# Editing a nanobody against SepF

The starting design is a 122-residue nanobody that rests all three binding loops (CDRs) on SepF, a cell division protein from Mycoplasmatota. Nothing here was tested in a lab: structures and outcomes alike are computer predictions.

Target sequence: MAKNKKAFDRVEFVLFNDDIDVLKTADKLLEGRPLIVNFEEFDKIEANKILTFLSGVIYALDGEIEQIQDKIFLFATKEDYKDGSLRKFVREHKE

Starting nanobody: EVQLQASGGGLVQAGGSLRLSCAASGSIFSIFSMAWYRQSPGKERELVAKSSASSTKYADSVKGRFTISNDAAKNTVDLQMNSLKPEDTAVYYCNAYVVPDRGETLRLEEVWGQGTQVTVSS

A model of the two together, with the target as the first chain:
Amino acid sequence: MAKNKKAFDRVEFVLFNDDIDVLKTADKLLEGRPLIVNFEEFDKIEANKILTFLSGVIYALDGEIEQIQDKIFLFATKEDYKDGSLRKFVREHKE
Amino acid sequence: EVQLQASGGGLVQAGGSLRLSCAASGSIFSIFSMAWYRQSPGKERELVAKSSASSTKYADSVKGRFTISNDAAKNTVDLQMNSLKPEDTAVYYCNAYVVPDRGETLRLEEVWGQGTQVTVSS
Repeated sequence: MAKNKKAFDRVEFVLFNDDIDVLKTADKLLEGRPLIVNFEEFDKIEANKILTFLSGVIYALDGEIEQIQDKIFLFATKEDYKDGSLRKFVREHKE
Repeated sequence: EVQLQASGGGLVQAGGSLRLSCAASGSIFSIFSMAWYRQSPGKERELVAKSSASSTKYADSVKGRFTISNDAAKNTVDLQMNSLKPEDTAVYYCNAYVVPDRGETLRLEEVWGQGTQVTVSS
């Protein structure tokens, strides 16, 4: 059994395109996986639809969405933020 | 596994120029960001410049003198250092956040290169 020590080490990266299943992405969040999601291949309207759906999922998990860069978002729970590793990554890349 | 190789350091007189280069090798799905850090003796490592998809950052002390640029086709990042000062003397480290191509789960990983010495004589 592999055991991640920091939340950042458990983060999965998702480059959204037409082949990516939104429901399977939501399942990763439900399983406790923090996600960095990149919507660069989508226009703003389509990206916002997916963001809105995943926002509901992360809200139910007592989590947050943080925009890191244009079209790049971090989905994580408040528990995931406790060890500081995600906050460090956001500080280094935000803006 | 992904590795970073830095090169281009050396000795230069104040007012001179150097170009550092960093190449990422290995099986790479994508590069999230690449950066240059530096560390002088007795000081903490500090960011010099960072390049990512939508932003570029520079330390205040190098702004206007240094330019970071990347080449996505070669997975390289360069640091053009102009108007060098003795205070720029340090070991320079390449840093990247990468997504290795392992065929299954994609994860961001932080990777550091070996340092390269830059010495600016007055």

Numbering runs sequentially along each chain, rather than by an antibody scheme. The binder's CDR1 and CDR3 cover a largely aromatic target patch of F8, F13, I72, F89 and H93. CDR2 hydrogen-bonds to the target's Q69 and the backbone near its C-terminus.

Each round edits the best design so far, called the reference. Edited positions are always the binder's, and the residues they contact are SepF's.

## Round 1: K50N, L106M, R107K

The edits are K to N at position 50, L to M at 106 and R to K at 107. K50 and R107 hydrogen-bond to the backbones of E92 and D9 respectively, while L106 pairs backbones with F13 and packs against it.

Together they produce weaker predicted binding and are dropped. N50 and M106 keep their hydrogen bonds, but M106 loses the packing, K107 only grazes the target, and the binder's K57 releases E92. Any of these losses could matter.

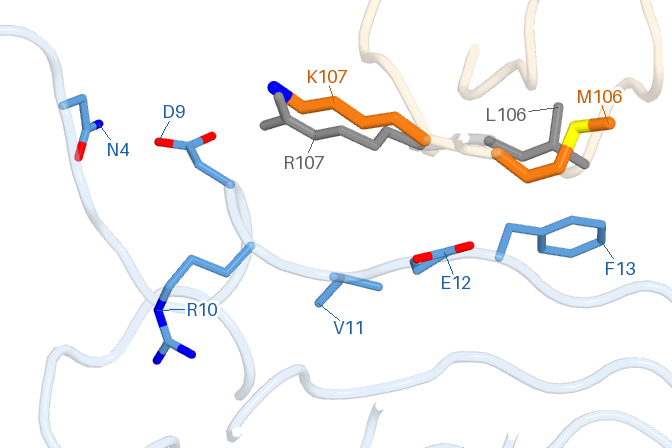
R107K and L106M near target D9, V11 and F13, with old side chains gray, new ones orange and target residues blue. The close-ups each come from a single predicted structure, whose polar contacts are dashed; the discussion ignores those that don't recur across predictions.

## Round 2: E110K

E to K at position 110 reverses a CDR3 charge lying near the target's similarly charged E92.

The binder shows a predicted loss of affinity, so E110 stays. K110 sits near the target's K88, apparently trading one repulsion for another.

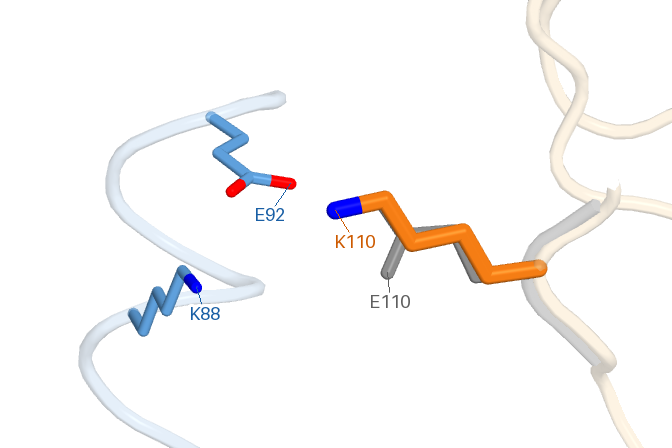
E110K with target K88 and E92.

## Round 3: S52T, K57Q, T105R

This round tries S to T at position 52, K to Q at 57 and T to R at 105. S52 hydrogen-bonds to Q69, K57 bonds to the E92 and K94 backbones, and T105 touches E12.

Predicted affinity is sharply reduced, and the reference stands. No reliable pose emerges to show which edit is responsible.

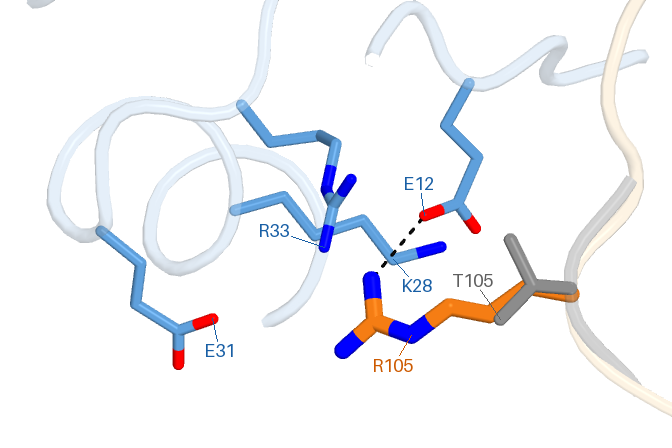
T105R with target E12, K28, E31 and R33.

## Round 4: S30R, S33E, Y97F

Next come S to R at position 30, S to E at 33 and Y to F at 97. S30 grazes F13, and S33 hydrogen-bonds to H93. Y97 lies against F8, F89 and H93 and hydrogen-bonds to E92.

The set makes the binder much worse in the prediction, with no dependable pose, and is discarded. Losing the tyrosine hydroxyl or adding an acid beside the aromatic patch could each be costly.

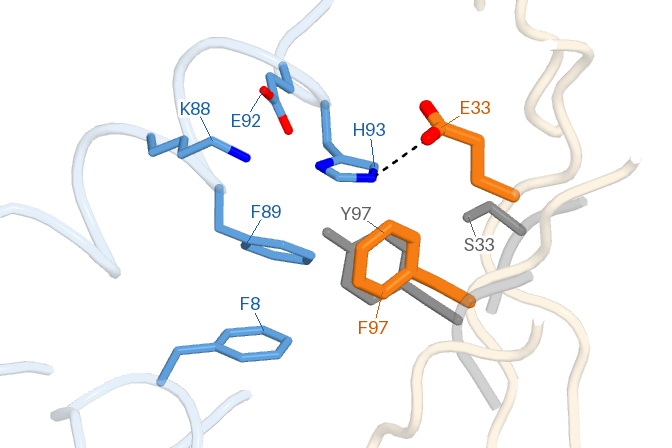
Y97F and S33E with target F8, F89, E92 and H93.

## Round 5: F32M, S54R, L106F

Here the edits are F to M at position 32, S to R at 54 and L to F at 106. F32 nestles against I72, F89 and H93; S54 brushes Q69, D70 and E95; L106 lies along F13.

The combination badly hurts predicted binding and is set aside. Its placement is uncertain, though reshaping both hydrophobic residues may spoil the fit.

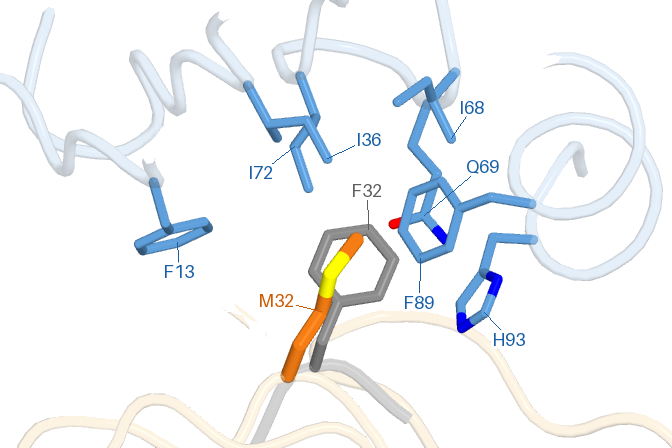
F32M with target F13, I72, F89 and H93.

## Round 6: F32Y

F to Y at position 32 adds a hydroxyl to the ring contacting I72, F89 and H93.

Versus the reference, this variant is predicted to be a far weaker binder, so F32 stays. There is no trustworthy pose, but the pocket probably lacks room or a polar partner for the hydroxyl.

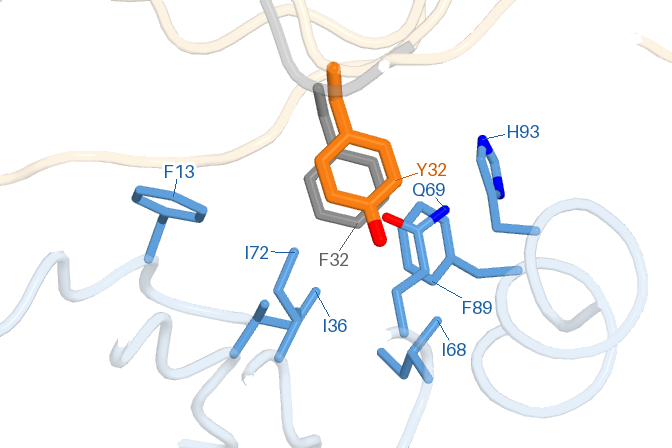
F32Y with target F13, I72, F89 and H93.

## Round 7: V99L

V to L at position 99 lengthens a CDR3 side chain resting on F13.

The edit produces tighter predicted binding and becomes the reference. L99 still touches F13, the binder's F32 now reaches it too, and its S54 gains a hydrogen bond to Q69. Leucine plausibly fills the space around the target's ring better.

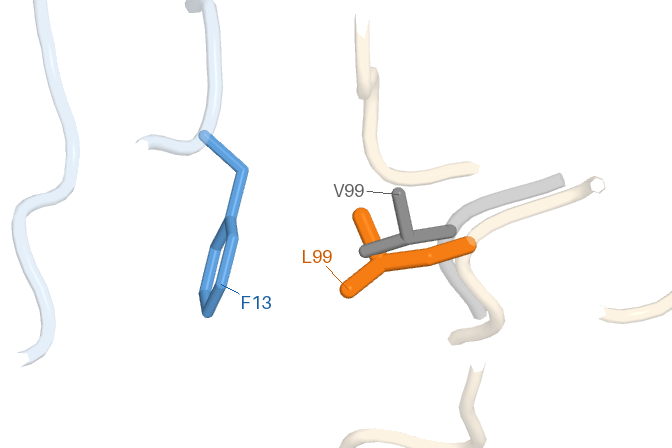
V99L with target F13.

## Round 8: R107K

R to K at position 107 alters a residue that, in this reference, lies near the target's positive K5 and R33.

Predicted affinity is about level with the reference, which is retained. K107 bonds to the D9 backbone but remains near R33, so keeping the charge may leave the balance much the same.

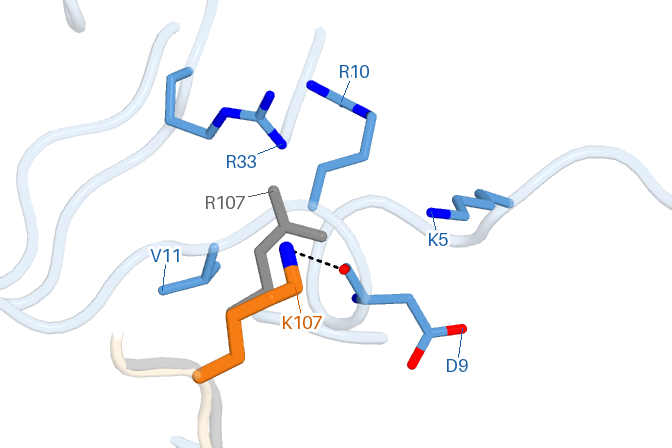
R107K with target K5, D9 and R33.

## Round 9: S30R, S55L

The edits are S to R at position 30 and S to L at 55. S30 has no consistent contact, and S55 skims Q69 and E95.

Predicted affinity improves, and both carry forward. R30 forms a salt bridge with E40, while L55 settles against H93, K94 and E95. Either new contact could account for the gain.

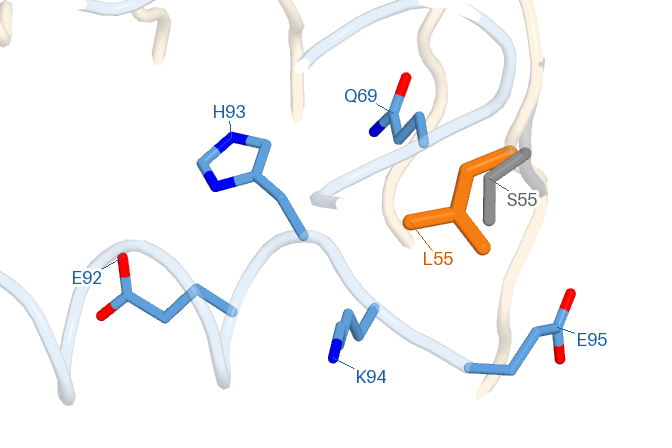
S55L with target Q69, H93, K94 and E95.

## Round 10: S54I, L55F, Y97W

This round makes S to I at position 54, L to F at 55 and Y to W at 97. S54 bonds to Q69, L55 leans on H93 through E95, and Y97 spans F8, F89, E92 and H93.

The binder is predicted to bind far worse, and the reference holds. No pose is convincing; since every side chain grows, crowding is one possibility.

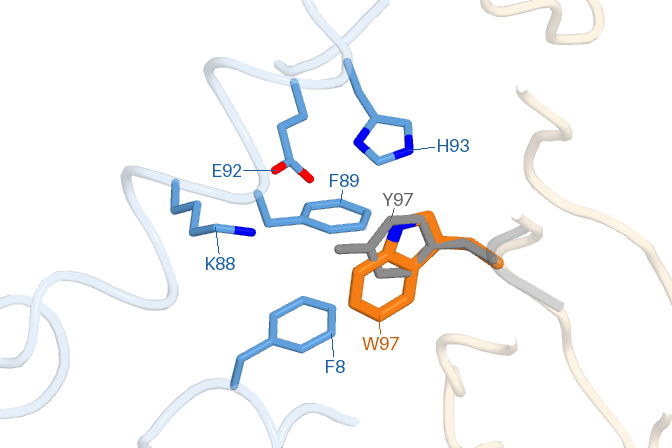
Y97W with target F8, F89, E92 and H93.

## Round 11: A53P, L55S, R107K

Now come A to P at position 53, L to S at 55 and R to K at 107. A53 lacks a stable contact, L55 touches H93 through E95, and R107 neighbors K5 and R33.

The combination helps predicted binding and becomes the reference. P53 packs against Q69 and I72, S55 hydrogen-bonds to Q69, and K107 bonds to the D9 backbone. The binder's S54 adds bonds to Q69 and D70, while its S52 and K57 give up theirs to Q69 and R91.

Proline may hold CDR2 in a shape that suits these serines. Round 8 suggests K107 contributes little, but neither CDR2 edit is tested alone.

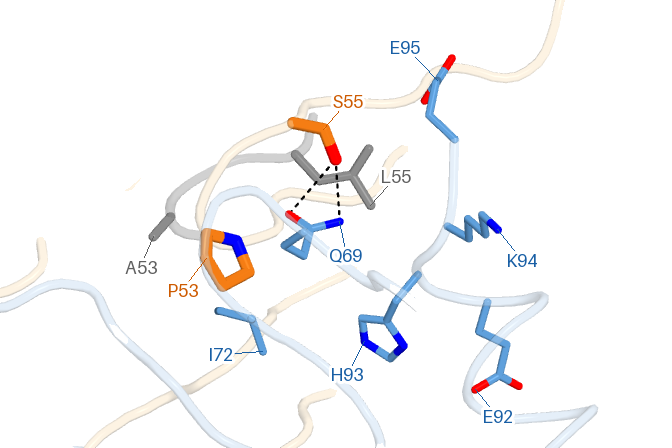
L55S and A53P with target Q69, I72 and H93.

## Round 12: S33E, S54G, L99I

The edits are S to E at position 33, S to G at 54 and L to I at 99. S33 bonds to H93, S54 bonds to Q69 and D70, and L99 touches F13.

This variant is predicted to be much the weaker binder and is dropped. Without a credible pose, the cause is unclear. S33E also featured in round 4, which makes it a suspect, though an unproven one.

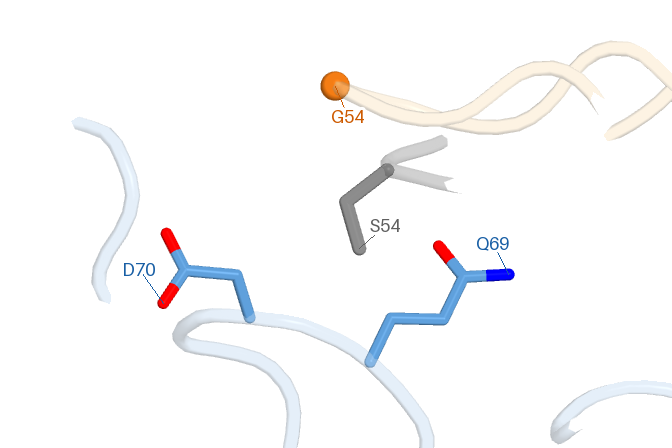
S54G with target Q69 and D70.

## Round 13: Y97V

Y to V at position 97 replaces a ring that contacts F8, F89 and H93 and here hydrogen-bonds to K88 and E92.

The result is far weaker predicted binding with no settled pose, so Y97 stays. Valine is probably too short to cover the patch, and it has no hydroxyl.

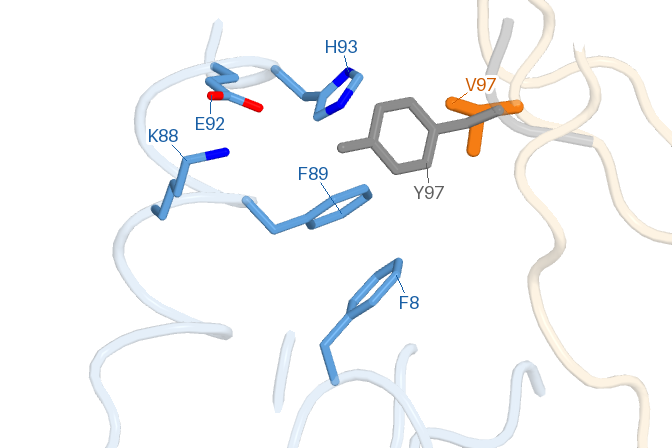
Y97V with target F8, K88, F89, E92 and H93.

## Round 14: F32R, L106S, L108I

This round tries F to R at position 32, L to S at 106 and L to I at 108. All three touch F13; F32 also meets I72, F89 and H93, and L108 meets F8 and F89.

Predicted affinity falls steeply, and the reference remains. The pose is unresolved, but charged and polar replacements likely suit this greasy surface poorly.

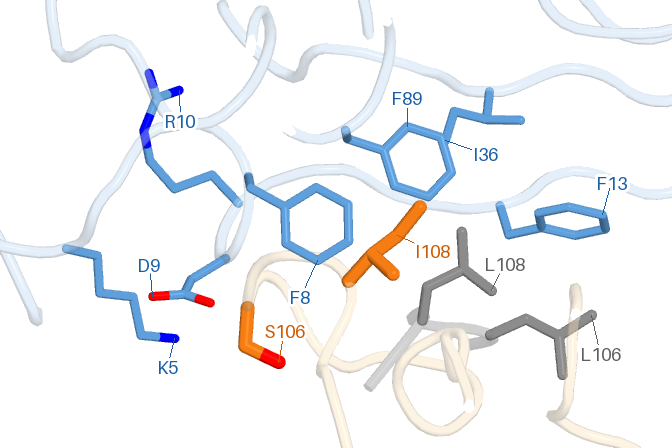
L108I and L106S, overlaid on the reference pose, with target F8, F13 and F89.

## Round 15: F29L, R30Y, S54Y

The edits are F to L at position 29, R to Y at 30 and S to Y at 54. F29 touches L15, R30 pairs with E40, and S54 bonds to Q69 and D70.

Predicted affinity is greatly reduced, so none is kept. L29 loses contact, Y30 trades the salt bridge for F13, and Y54 spreads across Q69 through I72. The binder's P53 and S55 also lose contacts with Q69. The added packing apparently cannot repay these losses.

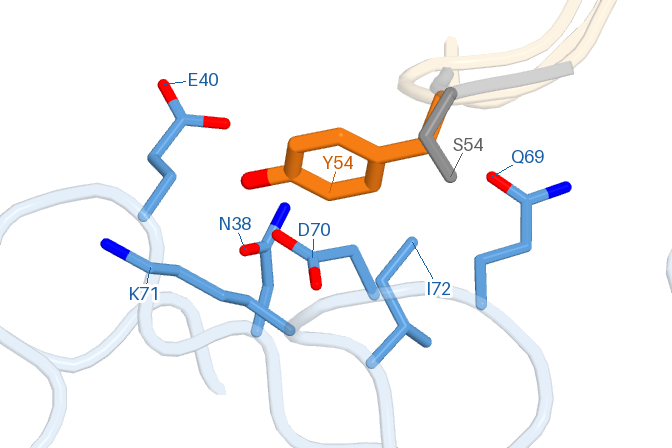
S54Y with target Q69, D70, K71 and I72.

## Round 16: S52I, S55H

The edits are S to I at position 52, which only brushes Q69 and H93, and S to H at 55, which bonds to Q69.

The pair makes predicted binding much worse and is discarded. I52 presses against Q69 and H93, and H55 turns to E95. The binder's P53 leaves Q69 and I72, and its S54 loses a backbone bond to Q69. The extra bulk seems to displace CDR2.

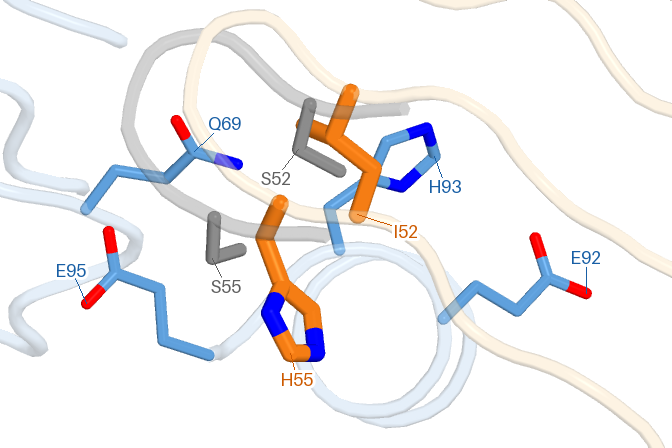
S52I and S55H with target Q69, H93 and E95.

## The best design

The round 11 design is best overall, with a confidently modelled interface and far better predicted binding than the start. It carries S30R, A53P, V99L and R107K, with position 55 back to serine.

Final nanobody: EVQLQASGGGLVQAGGSLRLSCAASGSIFRIFSMAWYRQSPGKERELVAKSSPSSTKYADSVKGRFTISNDAAKNTVDLQMNSLKPEDTAVYYCNAYVLPDRGETLKLEEVWGQGTQVTVSS

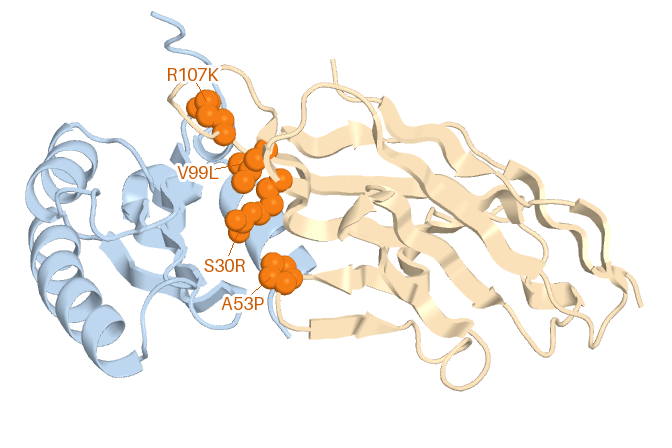
The final complex, with SepF pale blue, the binder pale orange and side chains that differ from the start as orange spheres.

## What SepF wants from a binder

The predictions favor close hydrophobic cover of the target's F8, F13, I72, F89 and H93. Single edits support phenylalanine at binder position 32, tyrosine at 97 and leucine at 99. The binder's L106 and L108 complete that cover, with L106 also pairing backbones with F13.

Around the patch, the evidence comes mostly from combined edits. It favors a compact CDR2, with P53, S54 and S55 against the target's Q69 and D70. It also favors binder F29 beside target L15, R30 facing E40, and S33 bonding to H93. Position 110 prefers glutamate to lysine and ends up paired with the target's K88, while 107 accepts arginine or lysine.

The predictions argue against a hydroxyl on the ring at 32, a small residue at 97 and a positive charge at 110. More tentatively, they disfavor an acid at 33 and bulk at 52 or 54.